Substitutions in a minibinder against the flagellar assembly factor FliW

The target was FliW from an unclassified Candidatus Epulonipiscium: MFFVILIINFLISKRKDPVMQKIIRFNKGILGFEQYKDYLILEDESNGLYYLQVKEEPRIEFIILEPSLFKIHYDPEIHEDYFNDVQATSVDELVMYVIVKLAKNENDITVNMQAPLLINANKRLGTQVIVEGDKYKTREKLKYLLGGVLC

The starting design was a 90-residue minibinder: MELELDEGALTAEAARALEDGRPLSEDMRRLVSQPELQRYIQRALREARRGDPRRPVRISARFILDDVDYIVSILVADGRVALTVIRIRR

Predicted structure:
Amino acid sequence: MFFVILIINFLISKRKDPVMQKIIRFNKGILGFEQYKDYLILEDESNGLYYLQVKEEPRIEFIILEPSLFKIHYDPEIHEDYFNDVQATSVDELVMYVIVKLAKNENDITVNMQAPLLINANKRLGTQVIVEGDKYKTREKLKYLLGGVLC
Amino acid sequence: MELELDEGALTAEAARALEDGRPLSEDMRRLVSQPELQRYIQRALREARRGDPRRPVRISARFILDDVDYIVSILVADGRVALTVIRIRR
């Protein structure tokens, strides 16, 4: 089964058809884009994929994935201050995403596992986390993270 | 049907669902052997069996083990259990 290839092709072709919009405030911004604080979160319910778009500059957008899609269990160590950034009062409010960096070759598509997004959708707040240590990298190959799918 | 859960051990169902395609790391295996986390995994599996099988079930829990503060997100989808485990550094 070539599920990885189908997901990658779907990511490239389907991001124009949003099914939900939420405005999420990143008070500290996102690395490399710190001037932008307000983002729209878009969900494509047909595939469960999320897109994060800069509100004031919609041509800037990120594809984001939940780590639960991967064939690994994601176990980062995170400084407690990041939970204050999103005003966490209960763990049930929180979700975590990782940013996808697209590439022309599907084998070069990467995921930033070192700097996940922590989002409180109920309070509409997000922060980009830098996880502790060197267990996770900024450019981990998506094909390998989905590895069991190619078998 | 309810599975009886031994303290400190995974049920066969939970073990299969967690390791489908990939083994747990040693750190993760140690964590999931904790009775508190096993109860949350079993709750998530029970809720997934009762509901629409196309809807994922997510349960999040916070607990302290050996003075380390954890947030665990348990996702059940398509018969698989995926864990996201956040270790909180103070």

All structures and binding outcomes described here came from computation, and none was measured. In the starting model, the binder's third strand ran alongside the target segment from His73 to Glu80, paired with it through backbone hydrogen bonds. Binder Ile71, Ile86 and Ile88 covered a hydrophobic patch made of target Ile78, Phe83, Val91 and Met96. At one end of the paired segment, the loop after the binder's first helix lay against target Lys71, Ile72 and His73. Binder Arg58 and Arg89 added salt bridges to target Glu66 and Glu132, respectively. Each candidate was made from the best design so far, called the template, and compared with it.

The first candidate carried R58K, in the binder's first strand, and its predicted binding was weaker. Lysine kept the salt bridge that arginine had made with target Glu66, but the backbone hydrogen bond between binder Leu83 and target Tyr74 was lost. Charge alone was apparently not enough, and arginine's longer reach and broader head group may have suited the geometry better. Arg58 stayed.

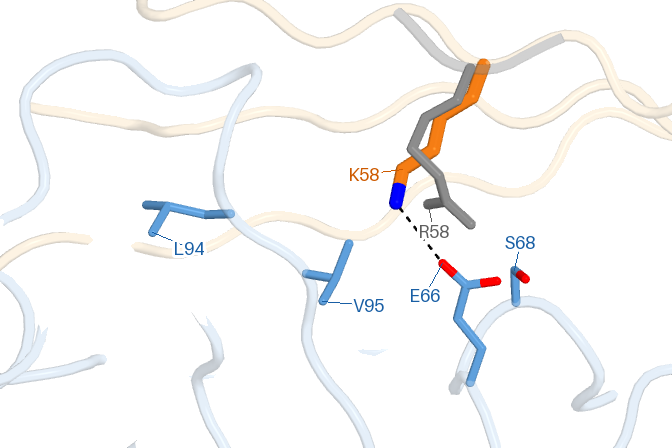
R58K with target Glu66, Ser68, Leu94 and Val95, showing the old side chain in gray, the new one in orange and target residues in blue. In every panel, a dashed line is a polar contact in that particular model; some don't hold up in repeat predictions, and the text doesn't count them.

I86N, in the third strand, ranked far lower. Isoleucine had rested against target Ile78 and Met96, whereas the asparagine candidate could not be placed reliably on the target. A polar amide is costly to bury among nonpolar side chains, which probably explains the loss. The substitution was dropped.

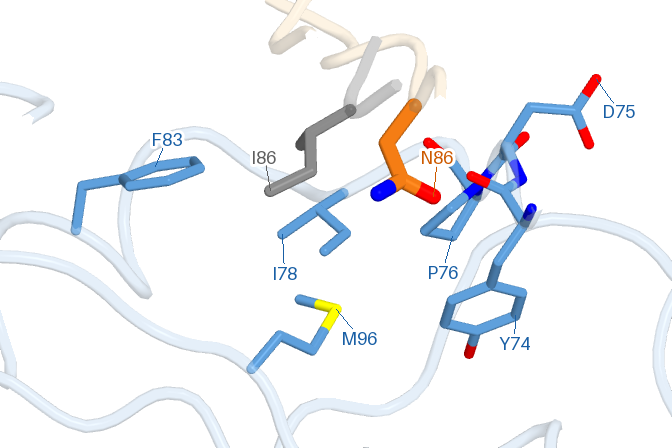
I86N laid onto the template's pose, with target residues including Tyr74, Ile78, Phe83 and Met96.

With R62F, in the first strand, predicted binding was essentially unchanged. Arginine had only grazed target Val91, and phenylalanine packed against it. Meanwhile, binder Met28 lost contact with target Asp75, and binder Leu83 lost its hydrogen bonds to target His73 and Tyr74. The gain and losses may have cancelled, and the starting design remained the template.

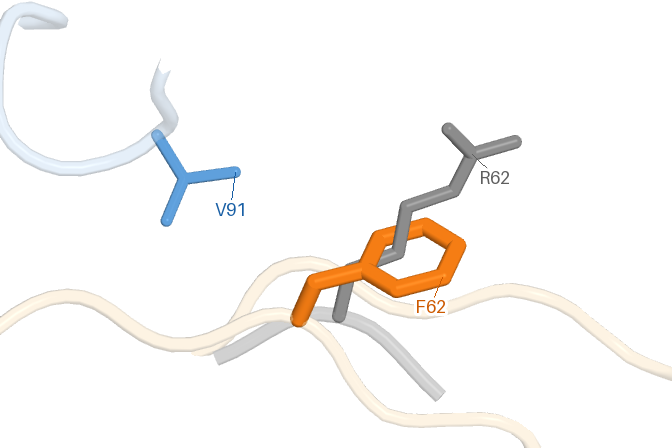
R62F beside target Val91.

S73F, in the second strand, was expected to enhance affinity. Serine had made no lasting contact, while phenylalanine reached target Leu94. The binder shifted, its Arg22 gaining a hydrogen bond to the backbone of target Phe70 and its Met28 leaving target Asp75. The ring plausibly extended the hydrophobic interface across a gap that serine was too small to span. This candidate became the template.

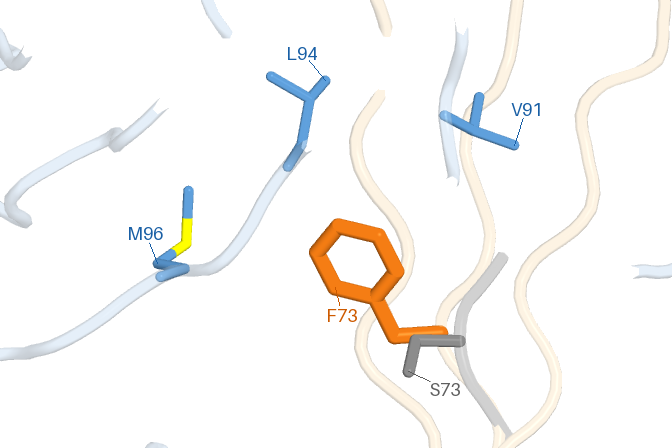
S73F with target Val91, Leu94 and Met96, the earlier binder laid onto the new pose.

The candidate with F63Q, in the first strand, ranked lower and was set aside. Neither residue contacted the target consistently, yet the pose moved. Binder Pro23 and Ser60 gained hydrogen bonds to target His73 and Val91, and binder Phe73 reached target Met96. In exchange, binder Leu18 and Leu83 lost their hydrogen bonds to target His73, and binder Val85 came off target Asp75. Phe63 may support the binder's own fold and so position the interface indirectly.

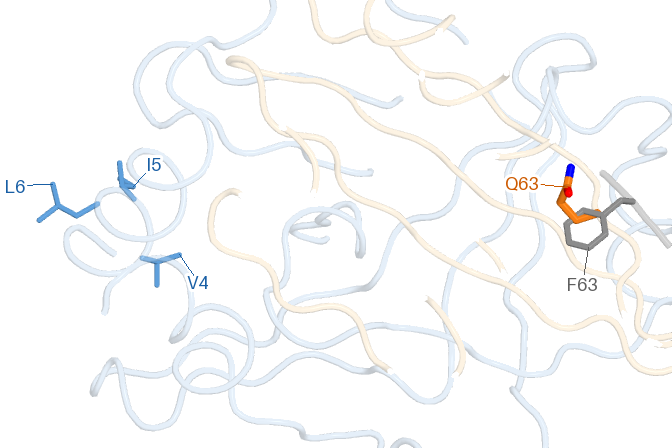
F63Q with target Val4, Ile5 and Leu6.

R87F, in the third strand, made predicted binding much weaker. Arginine had lain against target Glu77 while its backbone paired with target Pro76 and Ile78. With phenylalanine, no dependable binding arrangement emerged, so there were no new contacts to inspect. An uncharged aromatic ring was presumably a poor replacement for a flexible cation beside that glutamate. The template kept Arg87.

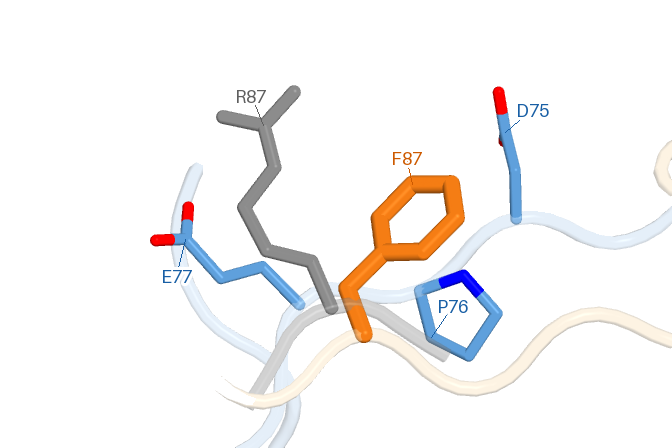
R87F laid onto the template's pose, with target Asp75, Pro76 and Glu77.

R22G, in the loop after the first helix, made predicted binding much stronger. Arginine had bonded to the backbone of target Phe70 and leaned on target Lys71 and His73. With glycine the pose shifted: its backbone hydrogen-bonded to target His73, and neighbouring Gly21 paired with the backbone of target Ile72. Binder Met28 and Leu83 gained packing on target Asp75 and His73, and binder Arg80 no longer sat close to the like charge of target Lys71. Removing a bulky positive side chain near that lysine, together with glycine's backbone freedom, probably let the loop settle against the target. R22G joined S73F in the template.

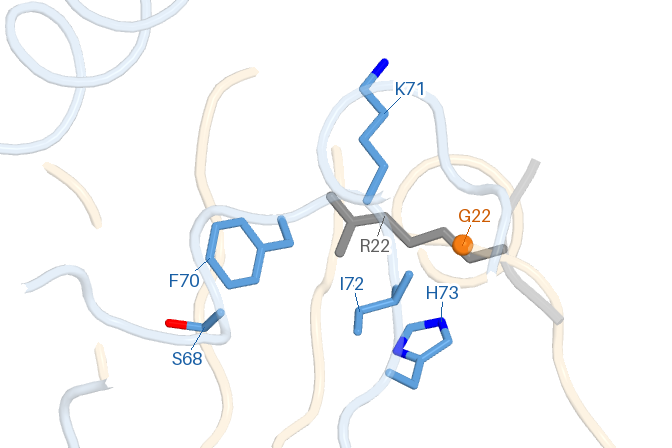
R22G with target Ser68, Phe70, Lys71, Ile72 and His73.

R87K ranked level with the new template and was not retained. Lysine preserved both the backbone pairing with target Pro76 and Ile78 and the packing on target Glu77, while binder Arg89 moved its salt bridge from target Glu132 to Glu77. Taken with the phenylalanine result, this suggested that a long, flexible, positive side chain suited the position, whether arginine or lysine.

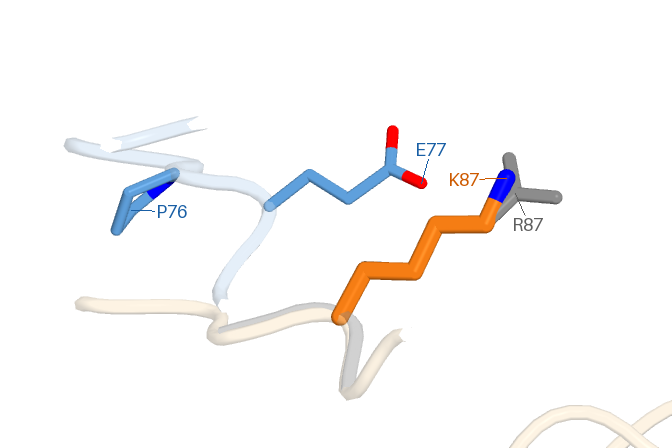
R87K beside target Pro76 and Glu77.

F73E was expected to reduce affinity sharply. The packing on target Leu94 disappeared, and glutamate merely brushed target Ser68. New contacts elsewhere, from binder Ser25, Met28 and Arg80 to target Asp75, Tyr74 and Phe70, did not compensate. The likely cost was the loss of the ring, perhaps compounded by placing a carboxylate near a nonpolar surface. Phe73 stayed in the template.

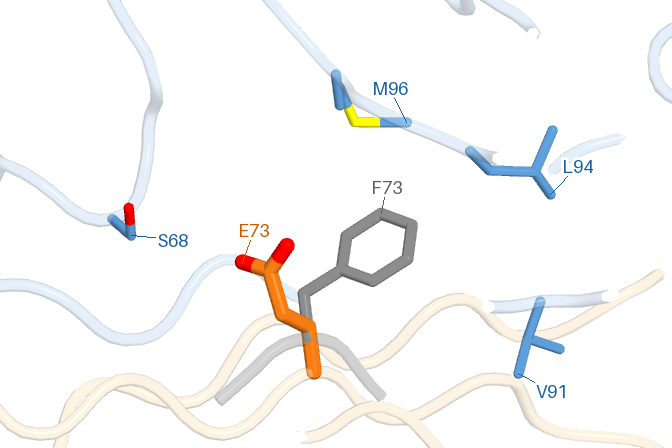
F73E with target Ser68, Val91, Leu94 and Met96.

Q38N, in the third helix, ranked higher. The substitution shortened an amide side chain by a methylene group, but neither glutamine nor asparagine had a persistent partner on the target, and the contacts offered no explanation for the gain. It was carried forward with R22G and S73F.

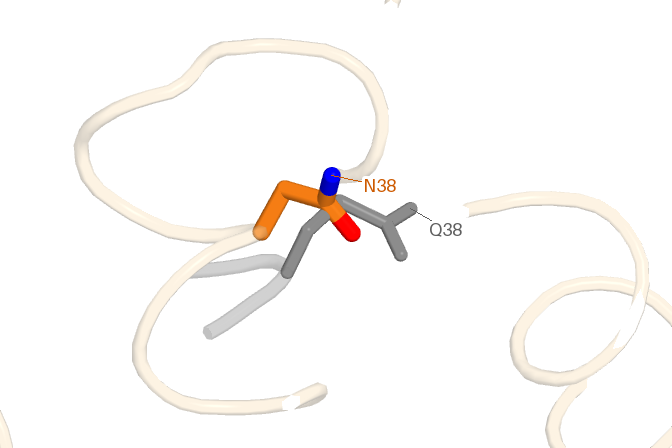
Q38N, with no target residue near enough to be drawn.

For D20K, in the first helix, predicted binding stayed about the same. Aspartate had made marginal contact with target Lys71, lysine held no contact, and binder Val85 lost its packing on target Asp75. The position seemed too peripheral for even a charge reversal to matter, and Asp20 was kept.

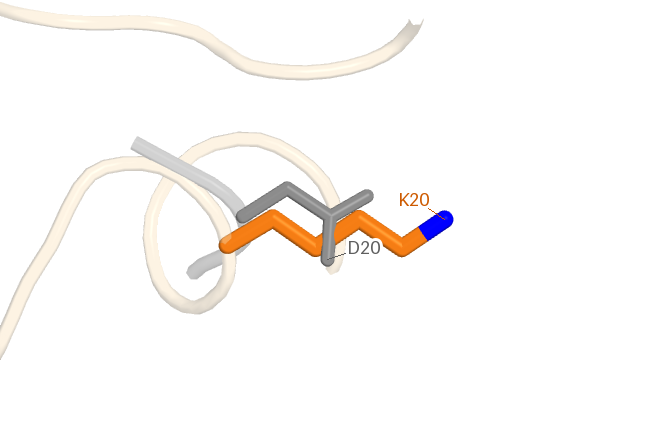
D20K, with no target residue within drawing range.

M28I, in the second helix, was expected to leave affinity much as it was. Isoleucine rested on target Asp75 just as methionine had. This contact between a nonpolar side chain and an acidic loop residue apparently did not depend on which of the two shapes was offered. The template was unchanged.

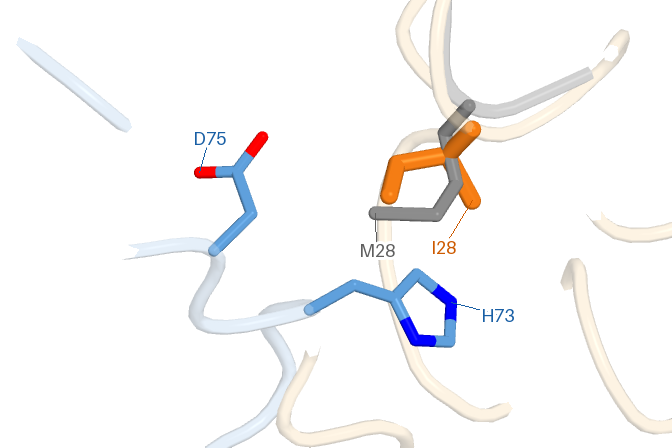
M28I with target His73 and Asp75.

The candidate carrying I64V, in the first strand, ranked alongside the template. Neither side chain engaged the target steadily, although binder Arg89 gained packing on target His79. Trimming a branched hydrophobic residue outside the interface appeared to be tolerated, but the substitution was not adopted.

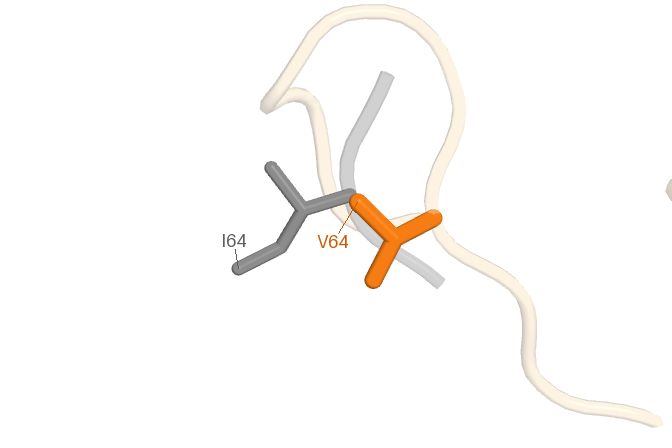
I64V, with no target residue close enough to appear.

With F73V, predicted binding was far weaker. Valine lost the packing on target Leu94 and only skimmed target Glu66. Binder Met28 gained contact with target His73, and binder Arg58 was no longer near the positive charge of target Arg15, but neither change made up the difference. Since valine is itself hydrophobic, the comparison with serine, glutamate and phenylalanine suggested that this position needed size and reach as well as nonpolar character. Phenylalanine was retained.

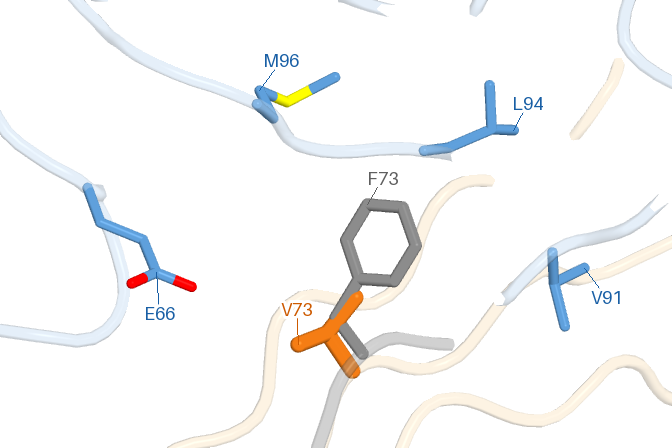
F73V with target Glu66, Val91, Leu94 and Met96.

R62D produced no appreciable change in predicted binding and was not kept. Aspartate lay against target Val91, as arginine did in this template. Binder Arg89 picked up target His79, while binder Val85 lost target Asp75. As both an aromatic and an acidic replacement had been tolerated, side-chain identity at position 62 seemed to matter little.

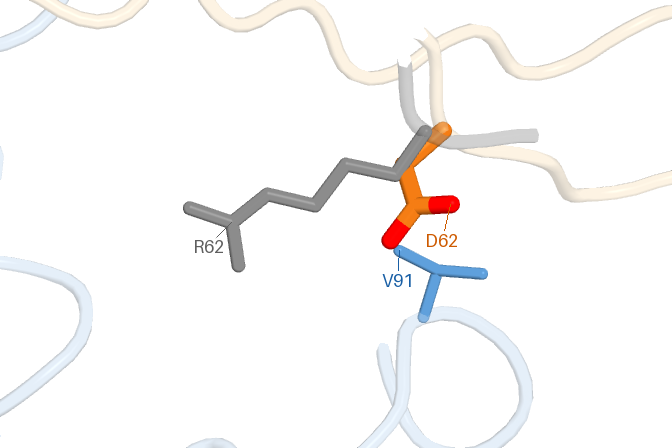
R62D beside target Val91.

The best design carried R22G+Q38N+S73F, ranked far higher than the start and had a confidently predicted interface: MELELDEGALTAEAARALEDGGPLSEDMRRLVSQPELNRYIQRALREARRGDPRRPVRISARFILDDVDYIVFILVADGRVALTVIRIRR

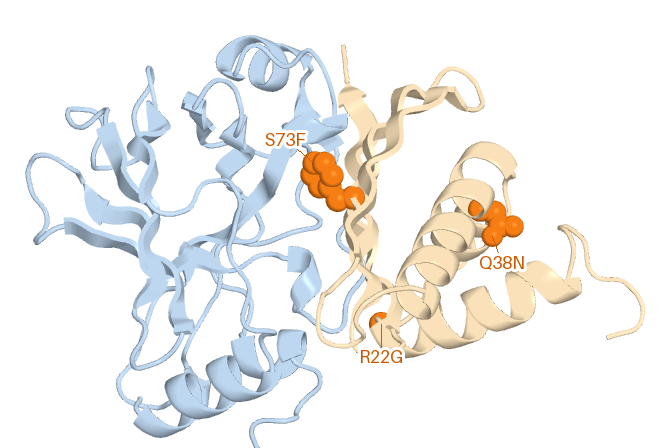
The final complex, with the target in pale blue, the binder in pale orange and the side chains that differ from the start as orange spheres.

Overall, the predictions favored a binder whose third strand paired with the FliW backbone from Tyr74 to Glu80, with nonpolar side chains covering the adjacent patch. Binder position 86 called for a hydrophobic residue such as isoleucine against target Ile78, Phe83 and Met96, and binder position 73 for a large one such as phenylalanine to reach target Leu94. Near the target's acidic residues, the models preferred arginine over lysine at binder position 58, facing Glu66, and accepted either at 87, beside Glu77. Glycine was strongly favored over arginine at binder position 22, where the loop backbone bonded to target Ile72 and His73.

Outside the direct contacts, the predictions favored binder Phe63 and Asn38 for less certain reasons, while binder positions 20, 28, 62 and 64 tolerated the substitutions tried. The changes to avoid, because they cost the most predicted affinity, were a polar residue at binder position 86, an aromatic ring at 87, and a small or acidic side chain at 73.